# Shaping a nanobody against an NBR1-Ig-like domain

The target is an NBR1-Ig-like domain-containing protein from Hydrogenophaga, possibly just one domain of it. The site spans strands, loops and a short helical stretch, mixing hydrophobic side chains with charges of both signs.

Target sequence: MPDHTAILPGERFTKTWALQNAGSVPWNGRSLVWADDELVISLRNAHGQLQPLLDSHLDSLGRNVAVPTTLPGQLEELSVEFAAPLENCSVASIWRLEDAQGRPCFGPRCFLQAVVTVIGG

Starting nanobody: QVQLQESGGGLVQPGGSLRLSCAASGSISSRNKMGWYRQTPGNQRELVATISRYGYTIYADSLKGRFTISRENAENTVYLQMNSLKPEDTAIYYCKYIDFGSSHRVVDYWGQGTQVTVSS

Structure prediction before any mutation:
Amino acid sequence: MPDHTAILPGERFTKTWALQNAGSVPWNGRSLVWADDELVISLRNAHGQLQPLLDSHLDSLGRNVAVPTTLPGQLEELSVEFAAPLENCSVASIWRLEDAQGRPCFGPRCFLQAVVTVIGG
Amino acid sequence: QVQLQESGGGLVQPGGSLRLSCAASGSISSRNKMGWYRQTPGNQRELVATISRYGYTIYADSLKGRFTISRENAENTVYLQMNSLKPEDTAIYYCKYIDFGSSHRVVDYWGQGTQVTVSS
């Protein structure tokens, strides 16, 4: 499902990312982990003040997707089911690959994202 | 089920320090984060800091290194050391527990909040 896809309020959908192990070391014990607590989204209100995005967020079924053992050269598809909020809005969710110790496998700002626009009624 | 007990808030002069603590009890997952958010009247709760069970920390950029989060896993307790406090730090500080250990839908757990007041 491409980013910025239009969806209906309350609609469930699946976002799938394809990741390839381009290195020389097998991936063992890794997880794709919800990271929305690190998401910094602010909107300017009518007075020009930055305000964080309220309660309208992309809700996921779970926060941890185990990554199968992935040998060098292999491609893995990882999927997360989401539910869109009931309000018309644009919302995002960000996810990060972590090792078994909970450390980012790549740079701490290397996120996978899902971005959708909720339009309907 | 997770219960959170916060402590350490109070009244302090500008430039002073406080240490908040939050103990989590109940069904503690193998992968979680704990952290602190704060709220002023009329505004949303904002991130202050989080720390994973493995020690990975995130801080709000606006705090400029004045606050330090730490964690004692044996007691499932998180601490927030707040130094060089300013009146703008006056808020209710909430402990949050975030579960990453399940593929099932989970909810965040919040403490009841502890007031921090920085006043001359």

Residues are numbered sequentially along each chain, without an antibody numbering scheme. Every structure and outcome here is computed, and none is measured. Each mutant is built on the current lead, the best design so far, and compared with it.

## 1. D108S

The binder's D108, in CDR3, forms a salt bridge with target R63. What happens with a small, neutral serine there?

The replacement is predicted to diminish binding, and the starting design remains the lead. The mutant cannot be placed reliably on the target, but losing the charge that pairs with R63 is a likely cause.

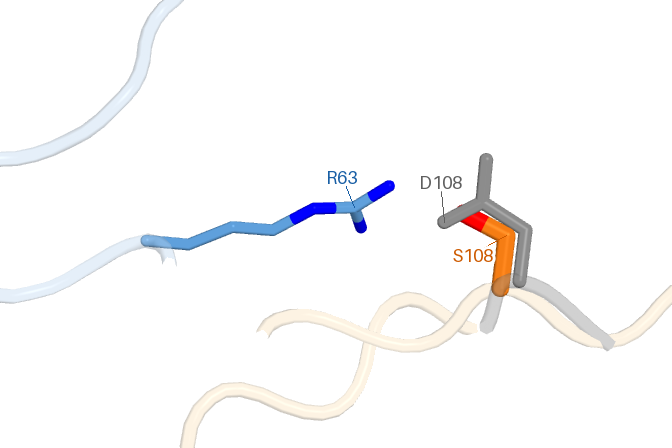
D108S near target R63, overlaid on the earlier pose, with the old side chain gray, the new one orange and the target blue. Throughout, dashed lines are the polar contacts of just the one model drawn; some don't hold up in repeat predictions, and the text doesn't count them.

## 2. R31Y

In CDR1, R31 makes a salt bridge with target E98 and a hydrogen bond to the backbone of target D99. How does tyrosine compare?

Predicted binding is about unchanged, and the lead stays. The mutant's position is uncertain, so whether the ring makes up for the lost charge is unknown.

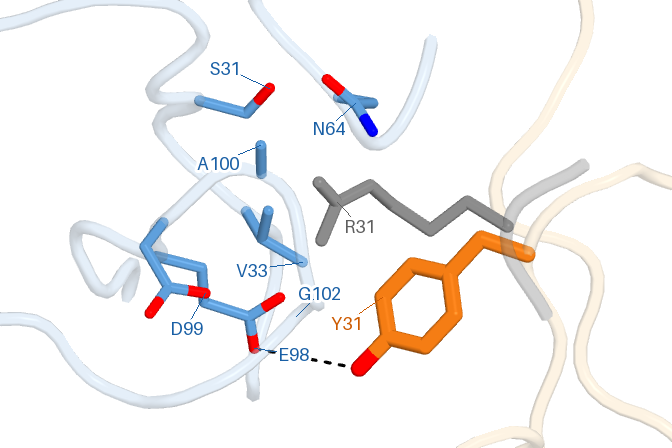
R31Y with target V33, E98 and D99.

## 3. Y54Q

The ring of Y54, in CDR2, rests against target Q101 and G102. What does glutamine do in its place?

The complex is predicted to be about as stable as before, so tyrosine stays. Glutamine still touches target Q101, suggesting that this loop does not require an aromatic partner.

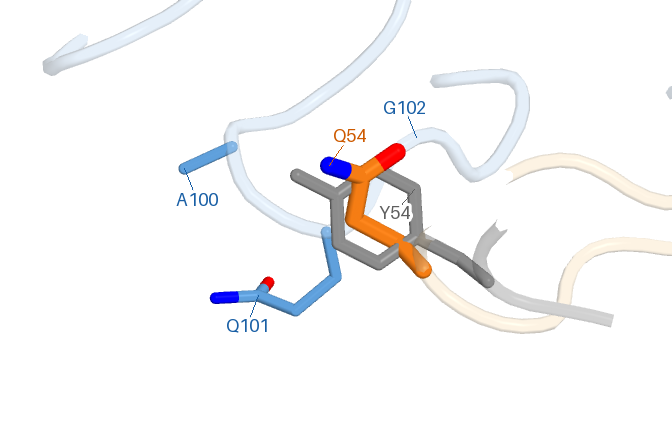
Y54Q beside target A100, Q101 and G102.

## 4. H104P

The binder's H104, in CDR3, only grazes target G62. What follows from putting proline here?

H104P is predicted to boost binding and joins the current lead. The proline lies against target L61, and binder G101 gains a backbone hydrogen bond with target R63. Meanwhile, binder F100 loses contact with R63, and binder R105 loses its salt bridge to target D59. Proline restricts the backbone, so it may help by resetting the loop as well as by meeting the leucine.

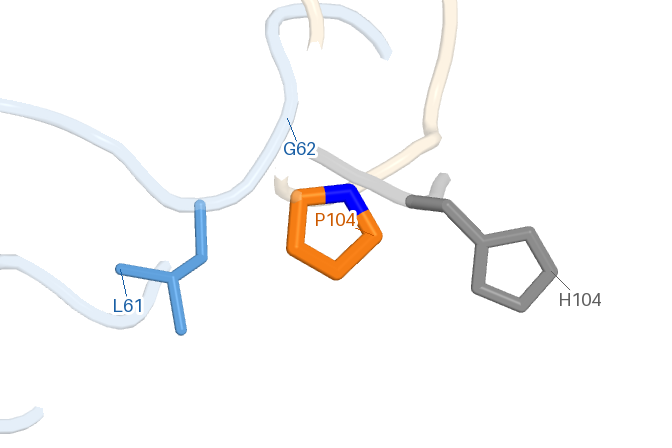
H104P with target L61 and G62.

## 5. S102Y

S102 in CDR3 hydrogen bonds to the backbone of target N64. How does a much larger hydroxyl-bearing residue, tyrosine, fare?

It is predicted to destabilize the complex and is dropped. No dependable pose emerges, though tyrosine's distant hydroxyl would be poorly placed to copy serine's close approach.

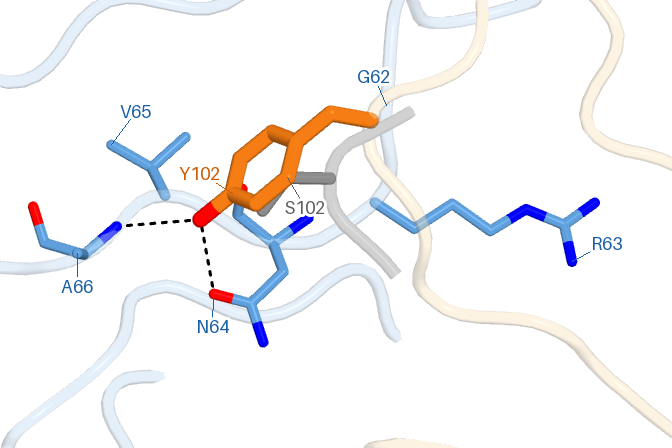
S102Y beside target R63, N64 and V65.

## 6. F100D

F100 in CDR3 sits against target V33 and W34, with a backbone hydrogen bond to target N64. What is the effect of aspartate?

Binding is predicted to diminish, so phenylalanine remains. The mutant's placement is unclear, but a charge that favors water is probably a poor match for valine and tryptophan.

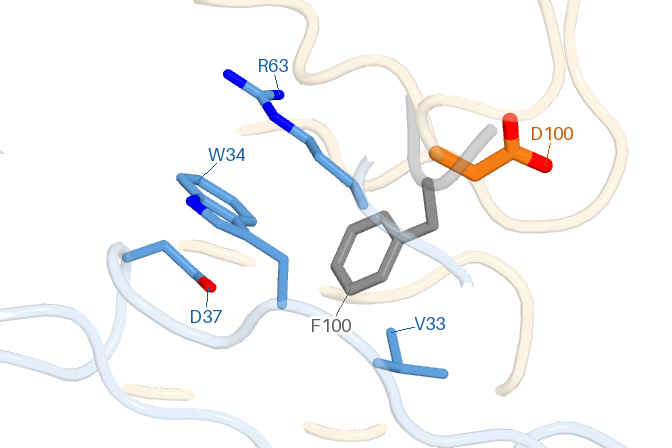
F100D with target V33, W34, D37 and R63.

## 7. G101V

The binder's G101, in CDR3, shares a backbone hydrogen bond with target R63. What if it becomes valine?

The prediction is a less stable complex, and glycine is kept. Without a trustworthy pose, one can only suggest that the loop needs a backbone shape that glycine adopts more easily.

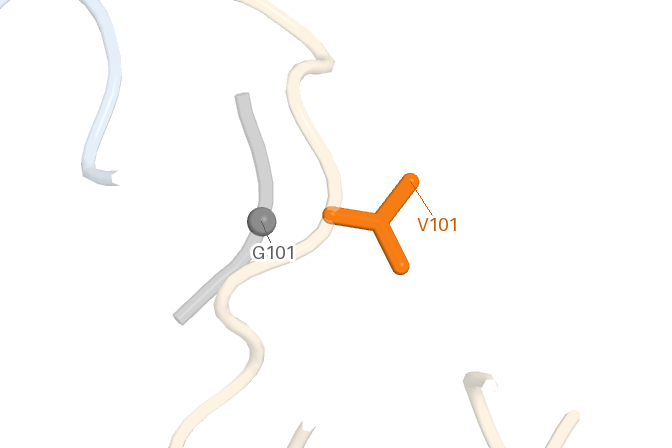
G101V, with no target residue close enough to be drawn.

## 8. F100L

F100 still rests on target V33 and W34 and bonds through its backbone to target N64. How does leucine perform here?

F100L is predicted to boost binding greatly and enters the current lead. Leucine touches V33 and W34 and also reaches target R63, although the N64 bond is no longer seen. A smaller, branched hydrocarbon probably fits this patch better than a flat ring while remaining hydrophobic.

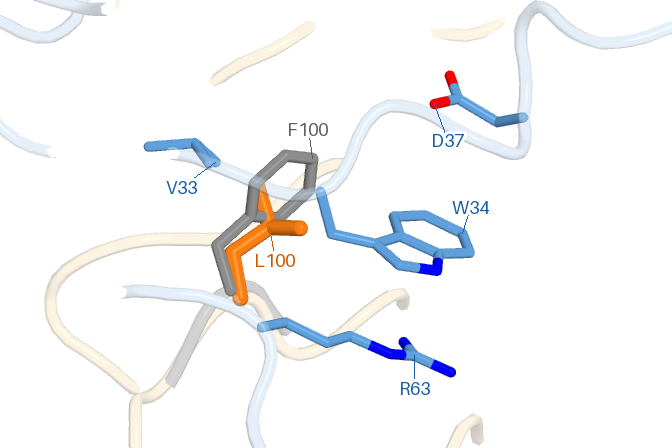
F100L among target V33, W34, D37 and R63.

## 9. D108Y

Binder D108 retains its salt bridge to target R63. What comes of offering the arginine a tyrosine instead?

The complex is predicted to be strongly destabilized, and the mutant is discarded. Its pose is unresolved. Aromatic rings can stack with arginine, but tyrosine, like serine, lacks the negative charge that seems to matter here.

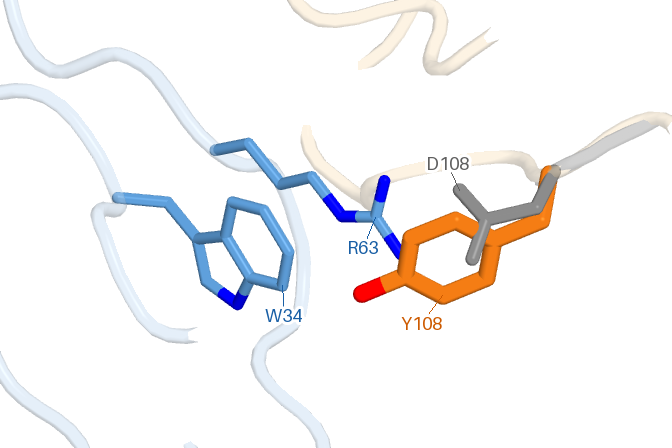
D108Y overlaid on the earlier pose, with target W34 and R63.

## 10. G101H

Binder G101 still hydrogen bonds to the backbone of target R63. What does histidine do at this position?

It is predicted to diminish binding and is not retained. The backbone bond survives, so the contacts do not explain the loss. Together with valine, it suggests that a side chain here strains the loop.

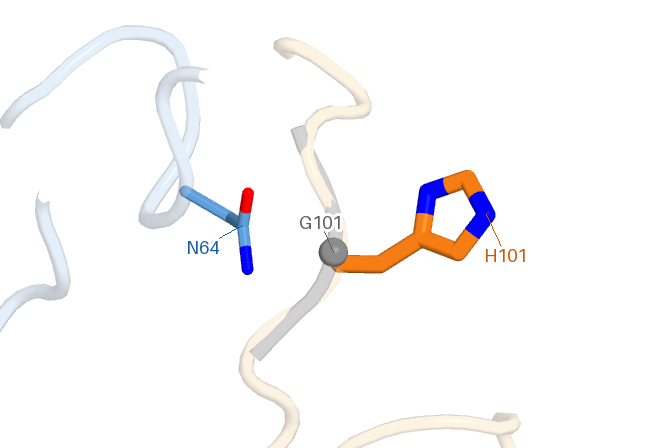
G101H near target N64.

## 11. I98F, V106Q and D108W

In CDR3, I98 contacts target W34 and D37, V106 contacts target G62 and R63, and D108 pairs with R63. What happens when they become phenylalanine, glutamine and tryptophan, respectively?

Predicted binding falls sharply, and the lead is unchanged. No reliable pose is available, and the replacements cannot be judged separately. Losing D108 fits the earlier pattern, though the other changes may contribute.

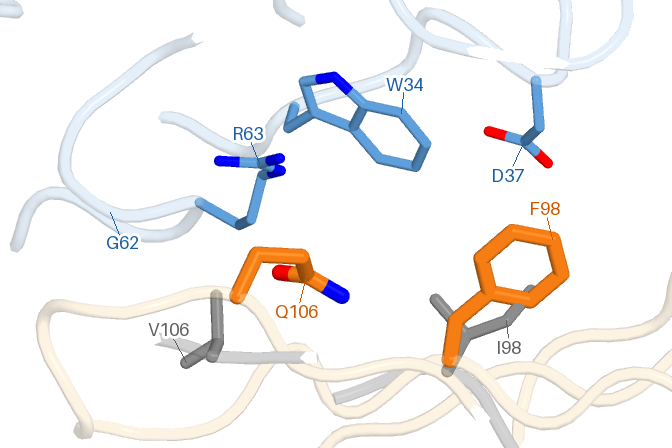
I98F and V106Q with target W34, D37, G62 and R63.

## 12. L100R

Binder L100 lies against target V33, W34 and R63. How does a long, positively charged arginine compare?

L100R is predicted to destabilize the complex, so leucine stays. Arginine touches V33, hydrogen bonds to the W34 backbone and forms a salt bridge with target E98, but it also approaches positive target R96. That repulsion and the lost packing on W34 probably outweigh the new bonds.

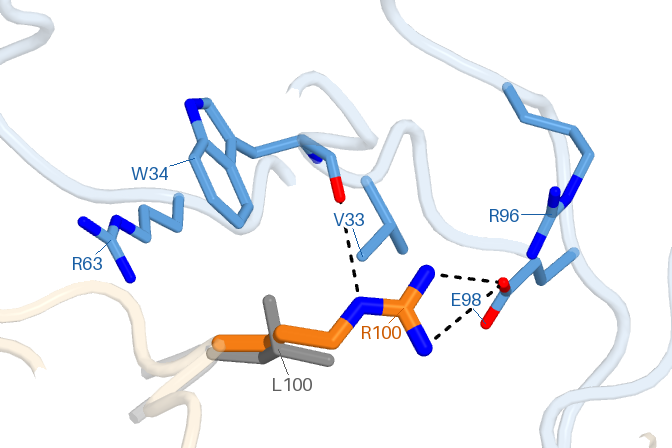
L100R with target V33, W34, R63, R96 and E98.

## 13. Y56E, L100F and S102R

Y56 in CDR2 rests on the target's P104. In CDR3, L100 meets target V33, W34 and R63, while S102 touches target N64. What do glutamate, phenylalanine and arginine at these respective positions do together?

They are predicted to diminish binding greatly, and none is kept. E56 only brushes target P108. F100 keeps V33 and W34 and bonds to N64 through its backbone, but leaves R63. R102 hydrogen bonds to target S31 and contacts N64 and A66, while binder G101 loses its bond to R63. Undoing F100L plausibly contributes, but this mutant cannot apportion the loss.

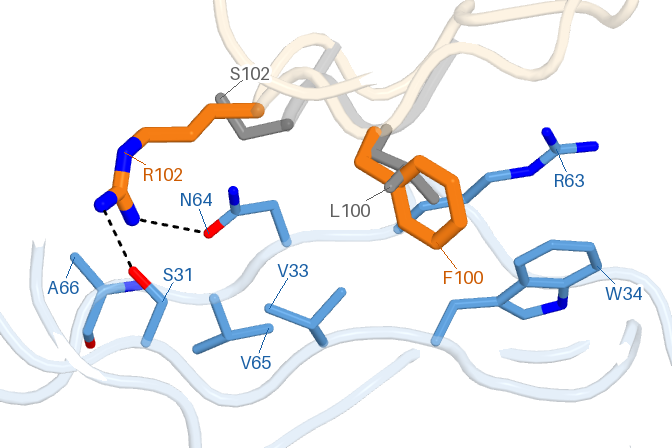
L100F and S102R with target S31, V33, W34, R63 and N64.

## 14. D108K

Binder D108 is still paired with target R63. What does reversing its charge with lysine do?

A large loss of stability is predicted, and aspartate stays. The pose is uncertain, but lysine would be expected to replace attraction to R63 with repulsion.

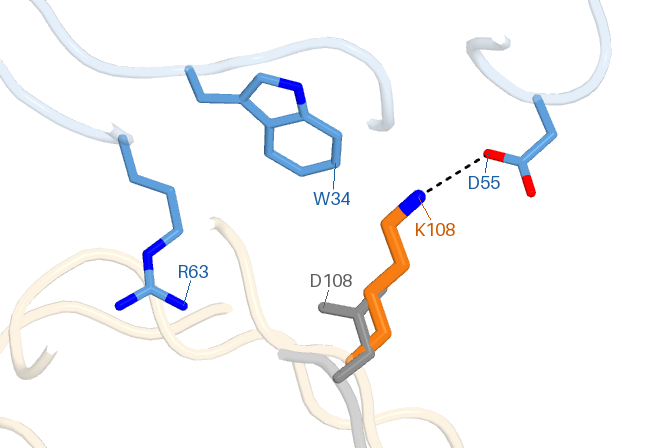
D108K with target W34, D55 and R63.

## 15. Y54N

In the current lead, binder Y54 makes only light contact with target Q101 and G102. What difference does asparagine make?

Y54N is predicted to diminish binding and is set aside. Asparagine touches Q101 and hydrogen bonds to its backbone, so the contacts offer no clear explanation. The longer glutamine was neutral, though in an earlier lead.

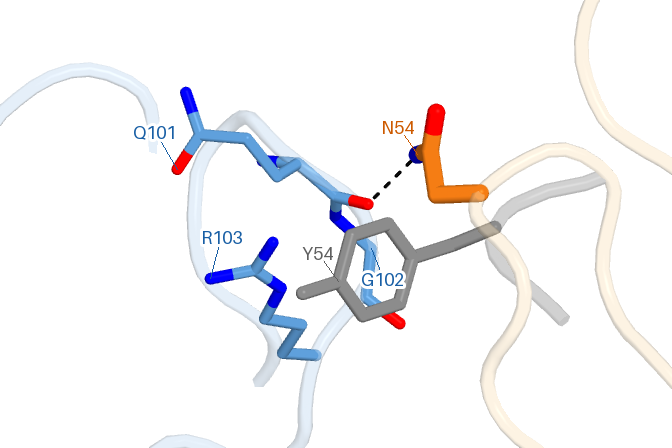
Y54N beside target Q101, G102 and R103.

## 16. R53S, Y56M and P104H

In CDR2, R53 has no consistent target contact, and Y56 rests on the target's P104. The binder's own P104 lies against target L61. What happens with serine at 53, methionine at 56 and histidine back at 104?

The combination is predicted to stabilize the complex and becomes the current lead. Neither S53 nor M56 contacts the target consistently, and H104 only skims target L61 and G62. Binder S102 gains backbone hydrogen bonds with target R63 and N64, and binder R105 regains its salt bridge to target D59. Binder L100 and G101 lose their contacts with R63. CDR3 appears to settle differently, but no single replacement can be credited.

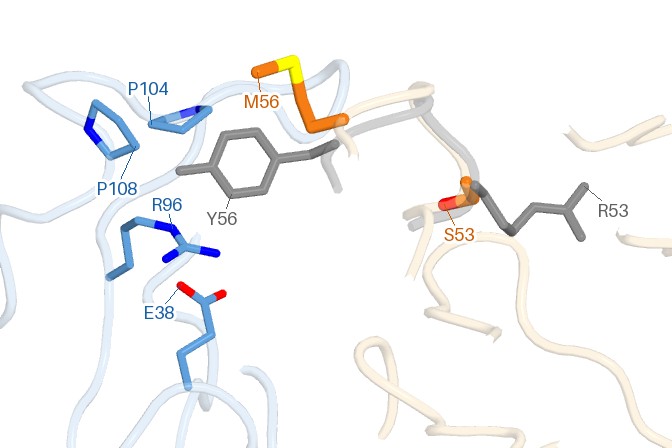
Y56M and R53S with target E38, R96, P104 and P108.

## What this target favors

The last mutant is the best design overall, differing from the start by R53S, Y56M and F100L.

Final nanobody: QVQLQESGGGLVQPGGSLRLSCAASGSISSRNKMGWYRQTPGNQRELVATISSYGMTIYADSLKGRFTISRENAENTVYLQMNSLKPEDTAIYYCKYIDLGSSHRVVDYWGQGTQVTVSS

It is predicted to bind far better than the starting design, with moderate confidence in the modelled interface.

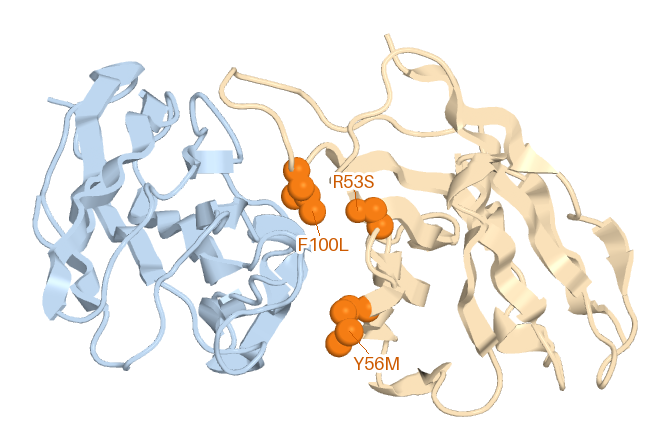
The final complex, with the target pale blue, the binder pale orange and side chains that differ from the start as orange spheres.

The predictions favor a CDR3 with leucine at 100, against target V33 and W34, and aspartate at 108, opposite target R63. They also favor glycine at 101 and serine at 102, where the loop runs along the backbone of target R63 and N64. Both histidine and proline appear in improved designs at 104, so that choice may depend on the other residues.

Around this core, the model places binder I98 against target W34 and D37, and binder V106 against R63. Binder K33 pairs with target D37 and E38, binder R105 with target D59, and binder R31 with target E98. Of these binder residues, only R31 is tested alone, with little predicted change. In CDR2, Y54 covers target Q101 and G102, while the final design does without a contact from position 56.

The predictions argue against removing the negative charge at 108, putting either charge at 100, enlarging 101 or 102, and using asparagine at 54. A new hydrogen bond or salt bridge does not by itself guarantee a predicted gain.